A nanobody against a GST C-terminal domain-containing protein

The target is a GST C-terminal domain-containing protein from Cyanobacteriota, possibly a single domain of it. The site is mostly helical and mixes acidic side chains with aromatic and aliphatic ones.

Target sequence: MSNLYEILNKIKEAPGIYLGRPSVSDLFMFLMGYEFARSEMDVDLDEEEELFYDSFQPWLQQRLRVLSVSRWAKLIMLSCHDEKAGFDKFFFLLDEFRQQARQQVA

Starting nanobody, 121 residues: QWQLVESGGGLVQAGGSLRLSCTASGFTISKYRMGWYRQTAGNEREWVALISAHGFILYADSVKGRFTISRDNAKNTVYLQMNSLKPEDTAVYYCTAGKVKHGYFDTEEYWGQGTPVTVSS

All structures and binding effects here come from computation rather than measurement. Numbering runs sequentially along each chain, not by an antibody scheme. Every replacement is in the binder, and each variant is made from and compared with the parent, the best design so far.

We begin with p.Gly98His + p.Val100Phe in CDR3. Gly98 has no stable partner, while Val100 rests against target Asp54. Predicted affinity rises, and both replacements are kept. His98 also finds no partner, but Phe100 reaches target Tyr53 as well as Asp54, and binder His102 picks up target Asp42. Aromatic packing may help, though the two effects cannot be separated.

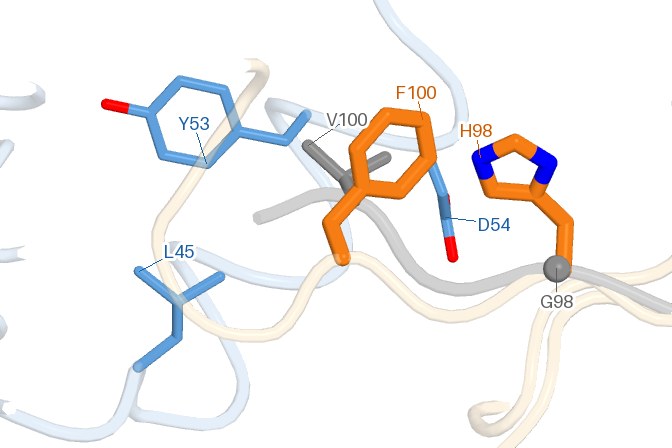
Close-up of p.Gly98His + p.Val100Phe, with old side chains gray, new ones orange, and target Leu45, Tyr53 and Asp54 blue. In every panel, a dashed line is a polar contact in that particular model; the text follows the consensus of the predictions, so the two can differ.

In p.Phe105Ile + p.Thr107Ile, also in CDR3, the old phenylalanine lies against target Met32, Glu35 and Phe36, and the threonine makes no lasting contact. The prediction is a better binder, which becomes the parent. Ile105 retains Glu35 and Phe36 and adds a backbone hydrogen bond to Glu35. Ile107 stays free, and binder His102 leaves target Asp42. The branched pair may seat the loop better.

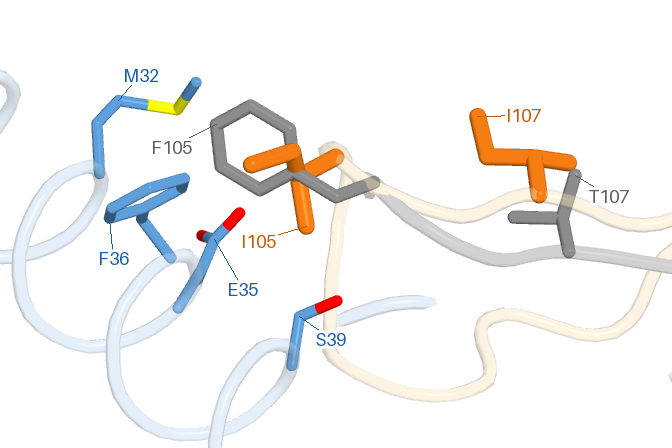
Close-up of p.Phe105Ile + p.Thr107Ile with target Met32, Glu35, Phe36 and Ser39.

Next is p.Phe56Leu + p.Phe100Val. Phe56, in CDR2, lies among target Leu51, Ser55, Trp59, Phe97, Gln100, Ala101 and Gln104, while Phe100 covers target Tyr53 and Asp54. The modeled association seems to deteriorate. Leu56 keeps only Leu51, Phe97 and Gln104, whereas Val100 holds both partners and adds target Leu45. Lost packing at binder position 56 is a plausible cause, though it is not isolated.

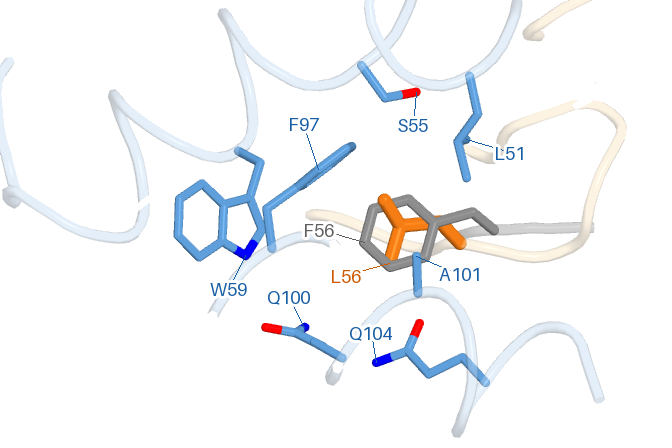
Close-up of p.Phe56Leu with target Leu51, Trp59, Phe97 and Gln104.

The replacement p.Tyr104Phe removes the hydroxyl from a CDR3 residue that touches target Tyr53 and Trp72 and bonds through its backbone to Glu35. Introducing it lowers predicted affinity. Phe104 meets target Phe28, Leu31, Met32, Tyr53 and Arg71, its backbone bond moves to Arg71, and binder Ile105 loses target Glu35. The hydroxyl may help position the loop in a way that extra packing cannot replace.

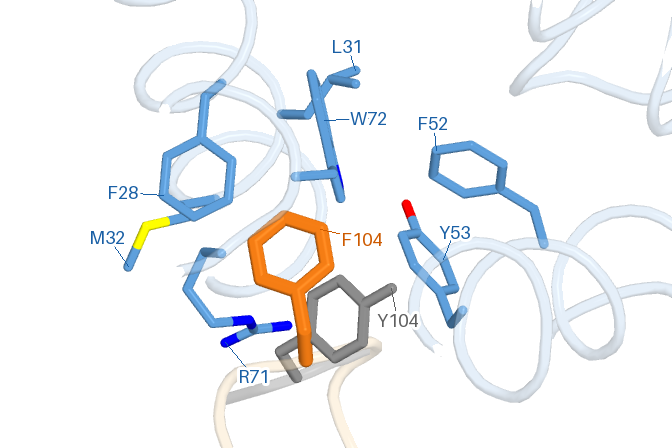
Close-up of p.Tyr104Phe with target Phe28, Met32, Tyr53, Arg71 and Trp72.

In CDR2, p.Ser52Asn replaces a serine that only grazes target Leu51, Asp54 and Ser55. There is reason to expect stronger binding, and Asn52 is carried forward. It lies against Asp54 and hydrogen-bonds to it, although binder Phe56 loses target Trp59. The longer amide probably spans a gap that serine could not.

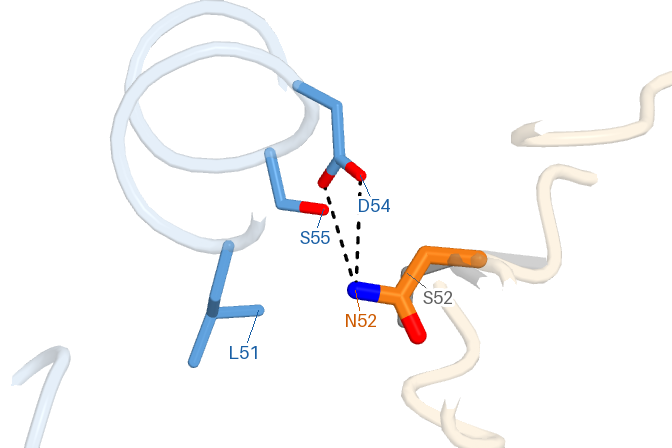
Close-up of p.Ser52Asn with target Leu51, Asp54 and Ser55.

The variant p.Leu58Tyr + p.Gly103Arg changes a CDR2 leucine resting on target Pro58 and Trp59, and a CDR3 glycine that skims target Glu35, Leu45 and Tyr53. The modeled complex suggests much looser binding. Tyr58 adds target Gln62, but Arg103 finds no steady partner. The binder shifts, and its Arg33, Trp47 and His54 lose packing against target Asp54, Pro58 and Glu47, respectively. Either larger side chain could be displacing it.

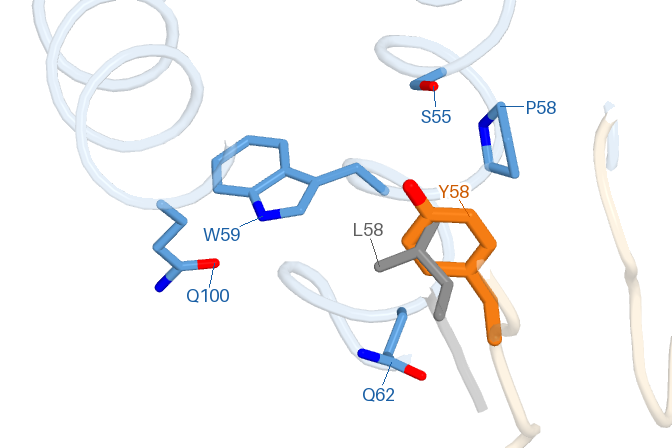
Close-up of p.Leu58Tyr with target Pro58, Trp59 and Gln62.

In CDR1, p.Arg33Gly removes an arginine that lies against target Asp54 and hydrogen-bonds to its backbone. Predicted affinity falls sharply. Glycine hardly reaches Asp54, binder Asn52 loses its bond there, and binder Leu50 leaves target Pro58. Despite new CDR3 contacts, the interface seems to need this long, positive side chain beside the acid.

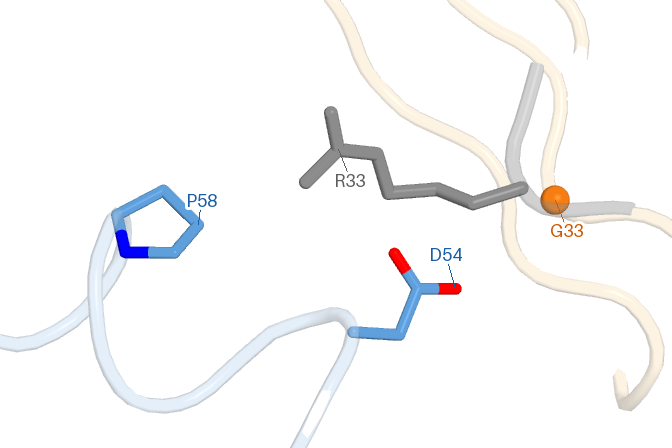
Close-up of p.Arg33Gly with target Asp54 and Pro58.

The replacement p.His102Trp enlarges a CDR3 residue that touches target Ser39. The prediction is a worse binder. Trp102 hydrogen-bonds to Ser39 and reaches target Glu35, but binder Phe56 and Ile105 lose target Gln100 and Glu35, and binder Asp61 loses its bond to target Gln62. The local gain apparently costs fit elsewhere.

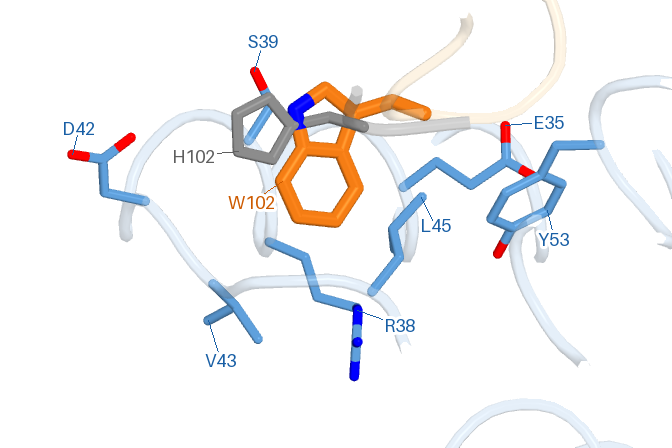
Close-up of p.His102Trp with target Glu35, Arg38 and Ser39.

In p.Leu50Tyr + p.Phe100Val, the old CDR2 leucine sits on target Pro58 and the phenylalanine on target Tyr53 and Asp54. The computed association seems to deteriorate greatly. Tyr50 still meets Pro58, but Val100 merely brushes Tyr53, and binder Trp47 and Asn52 lose packing against target Pro58 and Asp54. Crowding by the tyrosine and loss of the phenyl ring could both contribute.

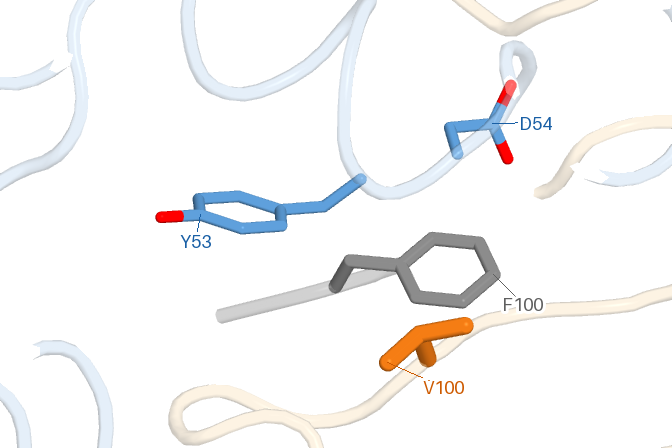
Close-up of p.Phe100Val with target Tyr53 and Asp54.

The pair p.His54Lys + p.Ile57His lies in CDR2. His54 touches target Glu47 and hydrogen-bonds to Glu50, while the Ile57 backbone bonds to target Gln104. Introducing both lowers predicted affinity steeply. His57 adds contacts with Gln104, yet Lys54 scarcely reaches either glutamate, and binder Arg33 loses its packing on target Asp54. A flexible positive charge may be a poor substitute for a well-placed imidazole.

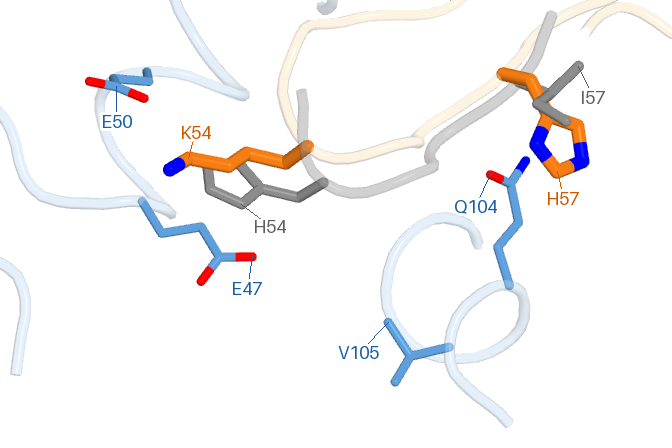
Close-up of p.His54Lys + p.Ile57His with target Glu47, Glu50 and Gln104.

With p.Arg33Tyr we return to the arginine that holds target Asp54. There is reason to expect far weaker binding. Tyr33 spreads over target Asp54, Ser55 and Pro58 but makes no bond to the Asp54 backbone. Taken with the glycine variant, this suggests that bulk cannot replace arginine's charge and hydrogen bonding.

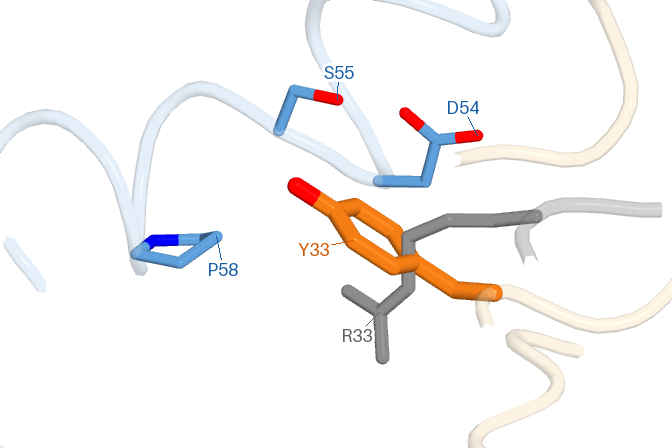
Close-up of p.Arg33Tyr with target Asp54, Ser55 and Pro58.

The replacement p.His98Ile alters a CDR3 residue with no stable target contact. The modeled complex suggests tighter binding, and this becomes the parent. Ile98 has no partner either, but binder Asp61, in the framework, gains packing and a backbone bond with target Gln62, while binder Phe56 loses target Gln100. Direct contacts do not explain the gain, which may come from loop shape.

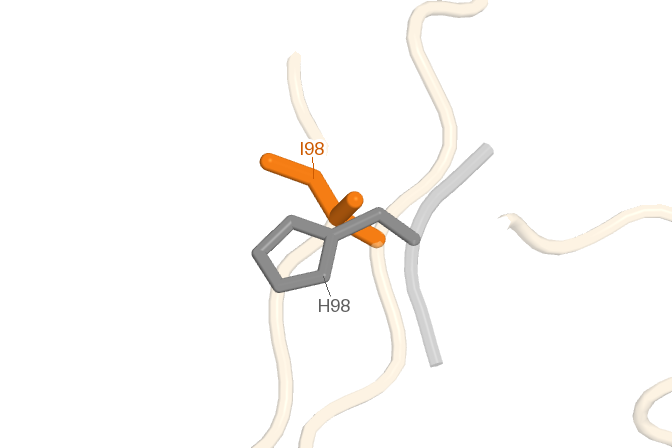
Close-up of p.His98Ile, with no target residue near enough to draw.

For p.Phe56Thr, the outgoing ring contacts target Leu51, Ser55, Phe97, Ala101 and Gln104. Predicted affinity falls a long way. Thr56 reaches only Leu51, and the backbones of binder Ile57 and Tyr59 lose their bonds to target Gln104 and Gln62. The ring probably both fills a hydrophobic recess and holds the adjoining strand in place.

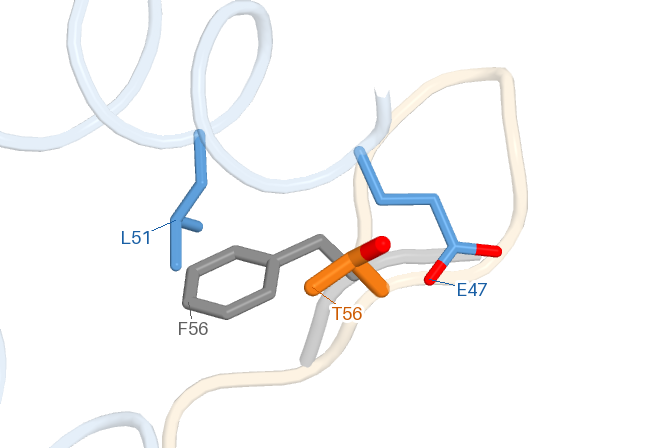
Close-up of p.Phe56Thr with target Glu47 and Leu51.

The variant p.Gly103Tyr puts a ring where glycine lightly brushes target Glu35, Leu45 and Tyr53. The prediction is a much worse binder. Tyr103 packs against Glu35 and Tyr53 and forms a backbone bond to Glu35, which binder Ile105 no longer touches. The contacts hardly explain so large a loss, so the loop may need glycine's small size or backbone freedom.

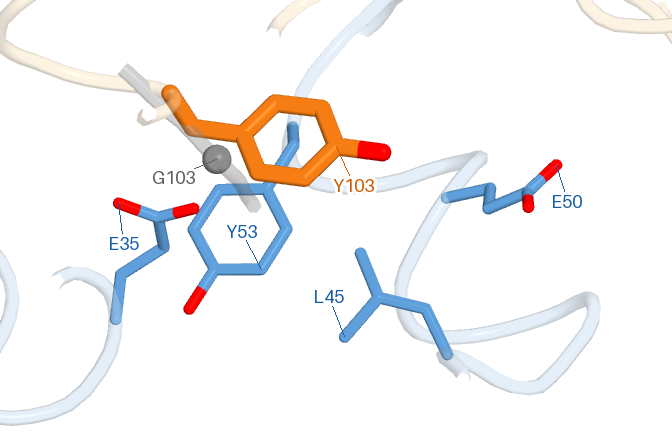
Close-up of p.Gly103Tyr with target Glu35, Leu45 and Tyr53.

In p.Asn52Phe, a ring replaces the amide that hydrogen-bonds to target Asp54. The modeled association seems to deteriorate severely. The binder cannot be placed reliably, so its contacts are unknown. Presumably a bulky group with no hydrogen-bond donor fits poorly beside that carboxylate.

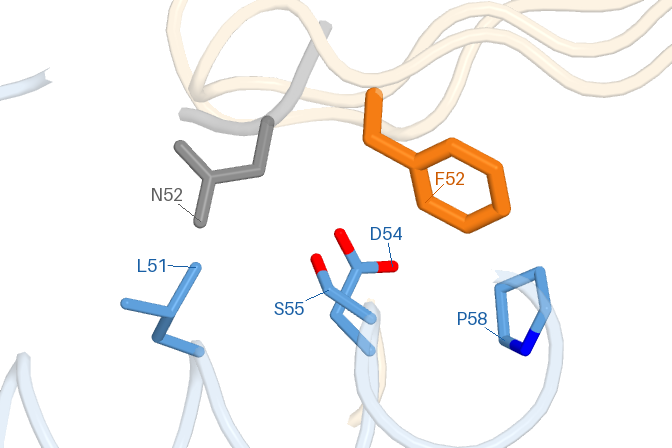
Close-up of p.Asn52Phe with target Leu51, Asp54, Ser55 and Pro58.

The pair p.Leu50Pro + p.Gly103Gln changes the leucine on target Pro58 and the glycine near target Glu35, Leu45 and Tyr53. Introducing it greatly lowers predicted affinity. Again no trustworthy arrangement emerges. Proline could disturb its strand and glutamine could strain CDR3, but neither can be singled out.

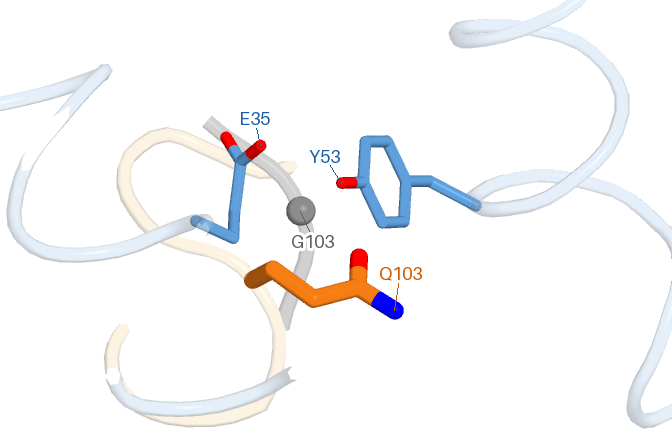
Close-up of p.Gly103Gln with target Glu35 and Tyr53.

The replacement p.Phe56Tyr adds a hydroxyl to the ring lying among target Leu51, Ser55, Phe97, Ala101 and Gln104. Binding is expected to be neither appreciably stronger nor weaker, and the parent keeps phenylalanine. Tyr56 has the same partners, suggesting that the aromatic ring is what matters.

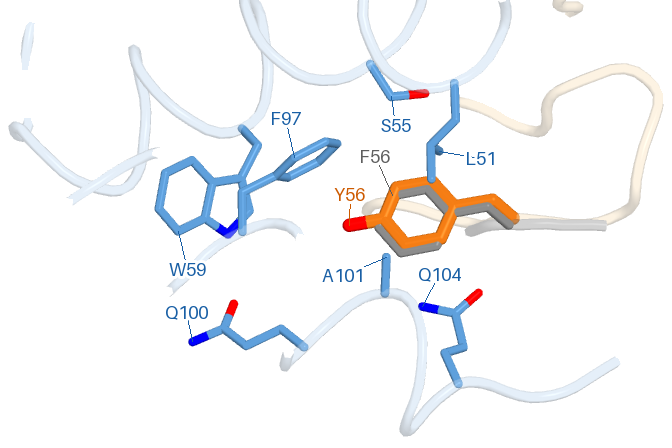
Close-up of p.Phe56Tyr with target Leu51, Ser55, Phe97, Ala101 and Gln104.

In p.His54Lys + p.Gly103Leu, the old histidine engages target Glu47 and Glu50, and the glycine skims target Glu35, Leu45 and Tyr53. The modeled complex suggests far looser binding. Lys54 touches Glu47 without bonding to Glu50. Leu103 meets target Met32 and Tyr53, while binder Tyr104 and Asp61 lose contacts with target Tyr53 and Gln62. The missing bond and competition for Tyr53 could each contribute.

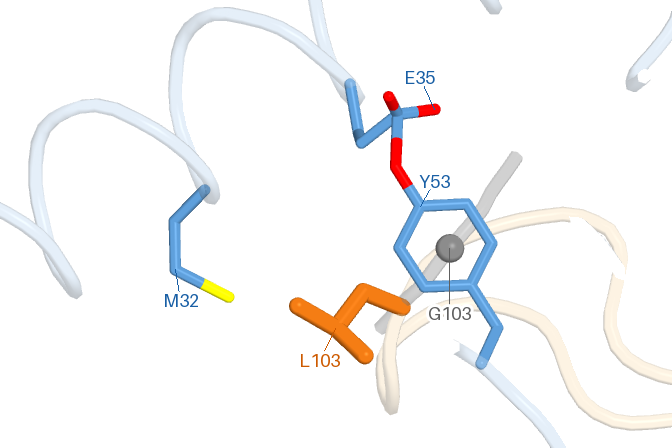
Close-up of p.Gly103Leu with target Met32, Glu35 and Tyr53.

The best design is therefore p.Ser52Asn + p.Gly98Ile + p.Val100Phe + p.Phe105Ile + p.Thr107Ile. It is predicted to bind far better than the starting nanobody, and its interface is modeled with confidence.

Final sequence: QWQLVESGGGLVQAGGSLRLSCTASGFTISKYRMGWYRQTAGNEREWVALINAHGFILYADSVKGRFTISRDNAKNTVYLQMNSLKPEDTAVYYCTAIKFKHGYIDIEEYWGQGTPVTVSS

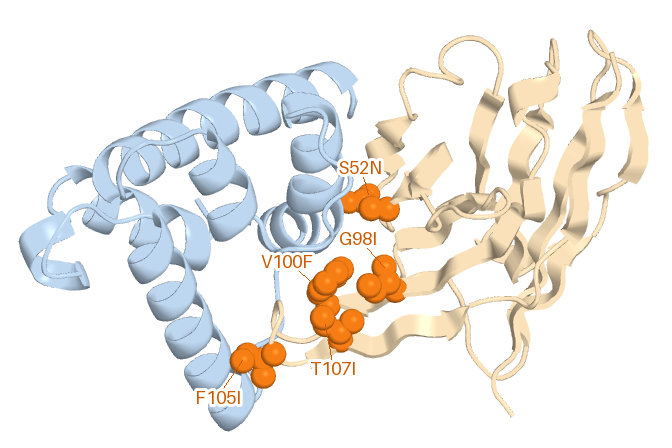
The whole final complex, with the target pale blue, the binder pale orange and side chains that differ from the start as orange spheres.

The predictions favor a binder that surrounds target Asp54 with Arg33 and Asn52 as hydrogen-bond donors, and sets phenylalanine or tyrosine at its own position 56 against target Leu51, Phe97 and Ala101. Binder Trp47, Leu50 and Leu58 give target Pro58 a hydrophobic cover, and binder His54 faces target Glu47 and Glu50, though none of these is tested alone. In CDR3, the predictions favor isoleucine at 98, histidine at 102, glycine at 103 and tyrosine at 104, the last lying against target Phe28, Met32, Tyr53, Arg71 and Trp72. Binder Phe100, Ile105 and Ile107 have support only from paired replacements.

The changes to avoid in the binder are removing the arginine at 33 or the ring at 56, putting large rings at 52, 102 or 103, and probably placing lysine at 54. Extra local contacts are a poor guide here, since several variants gain them while losing established ones and are predicted to bind more weakly.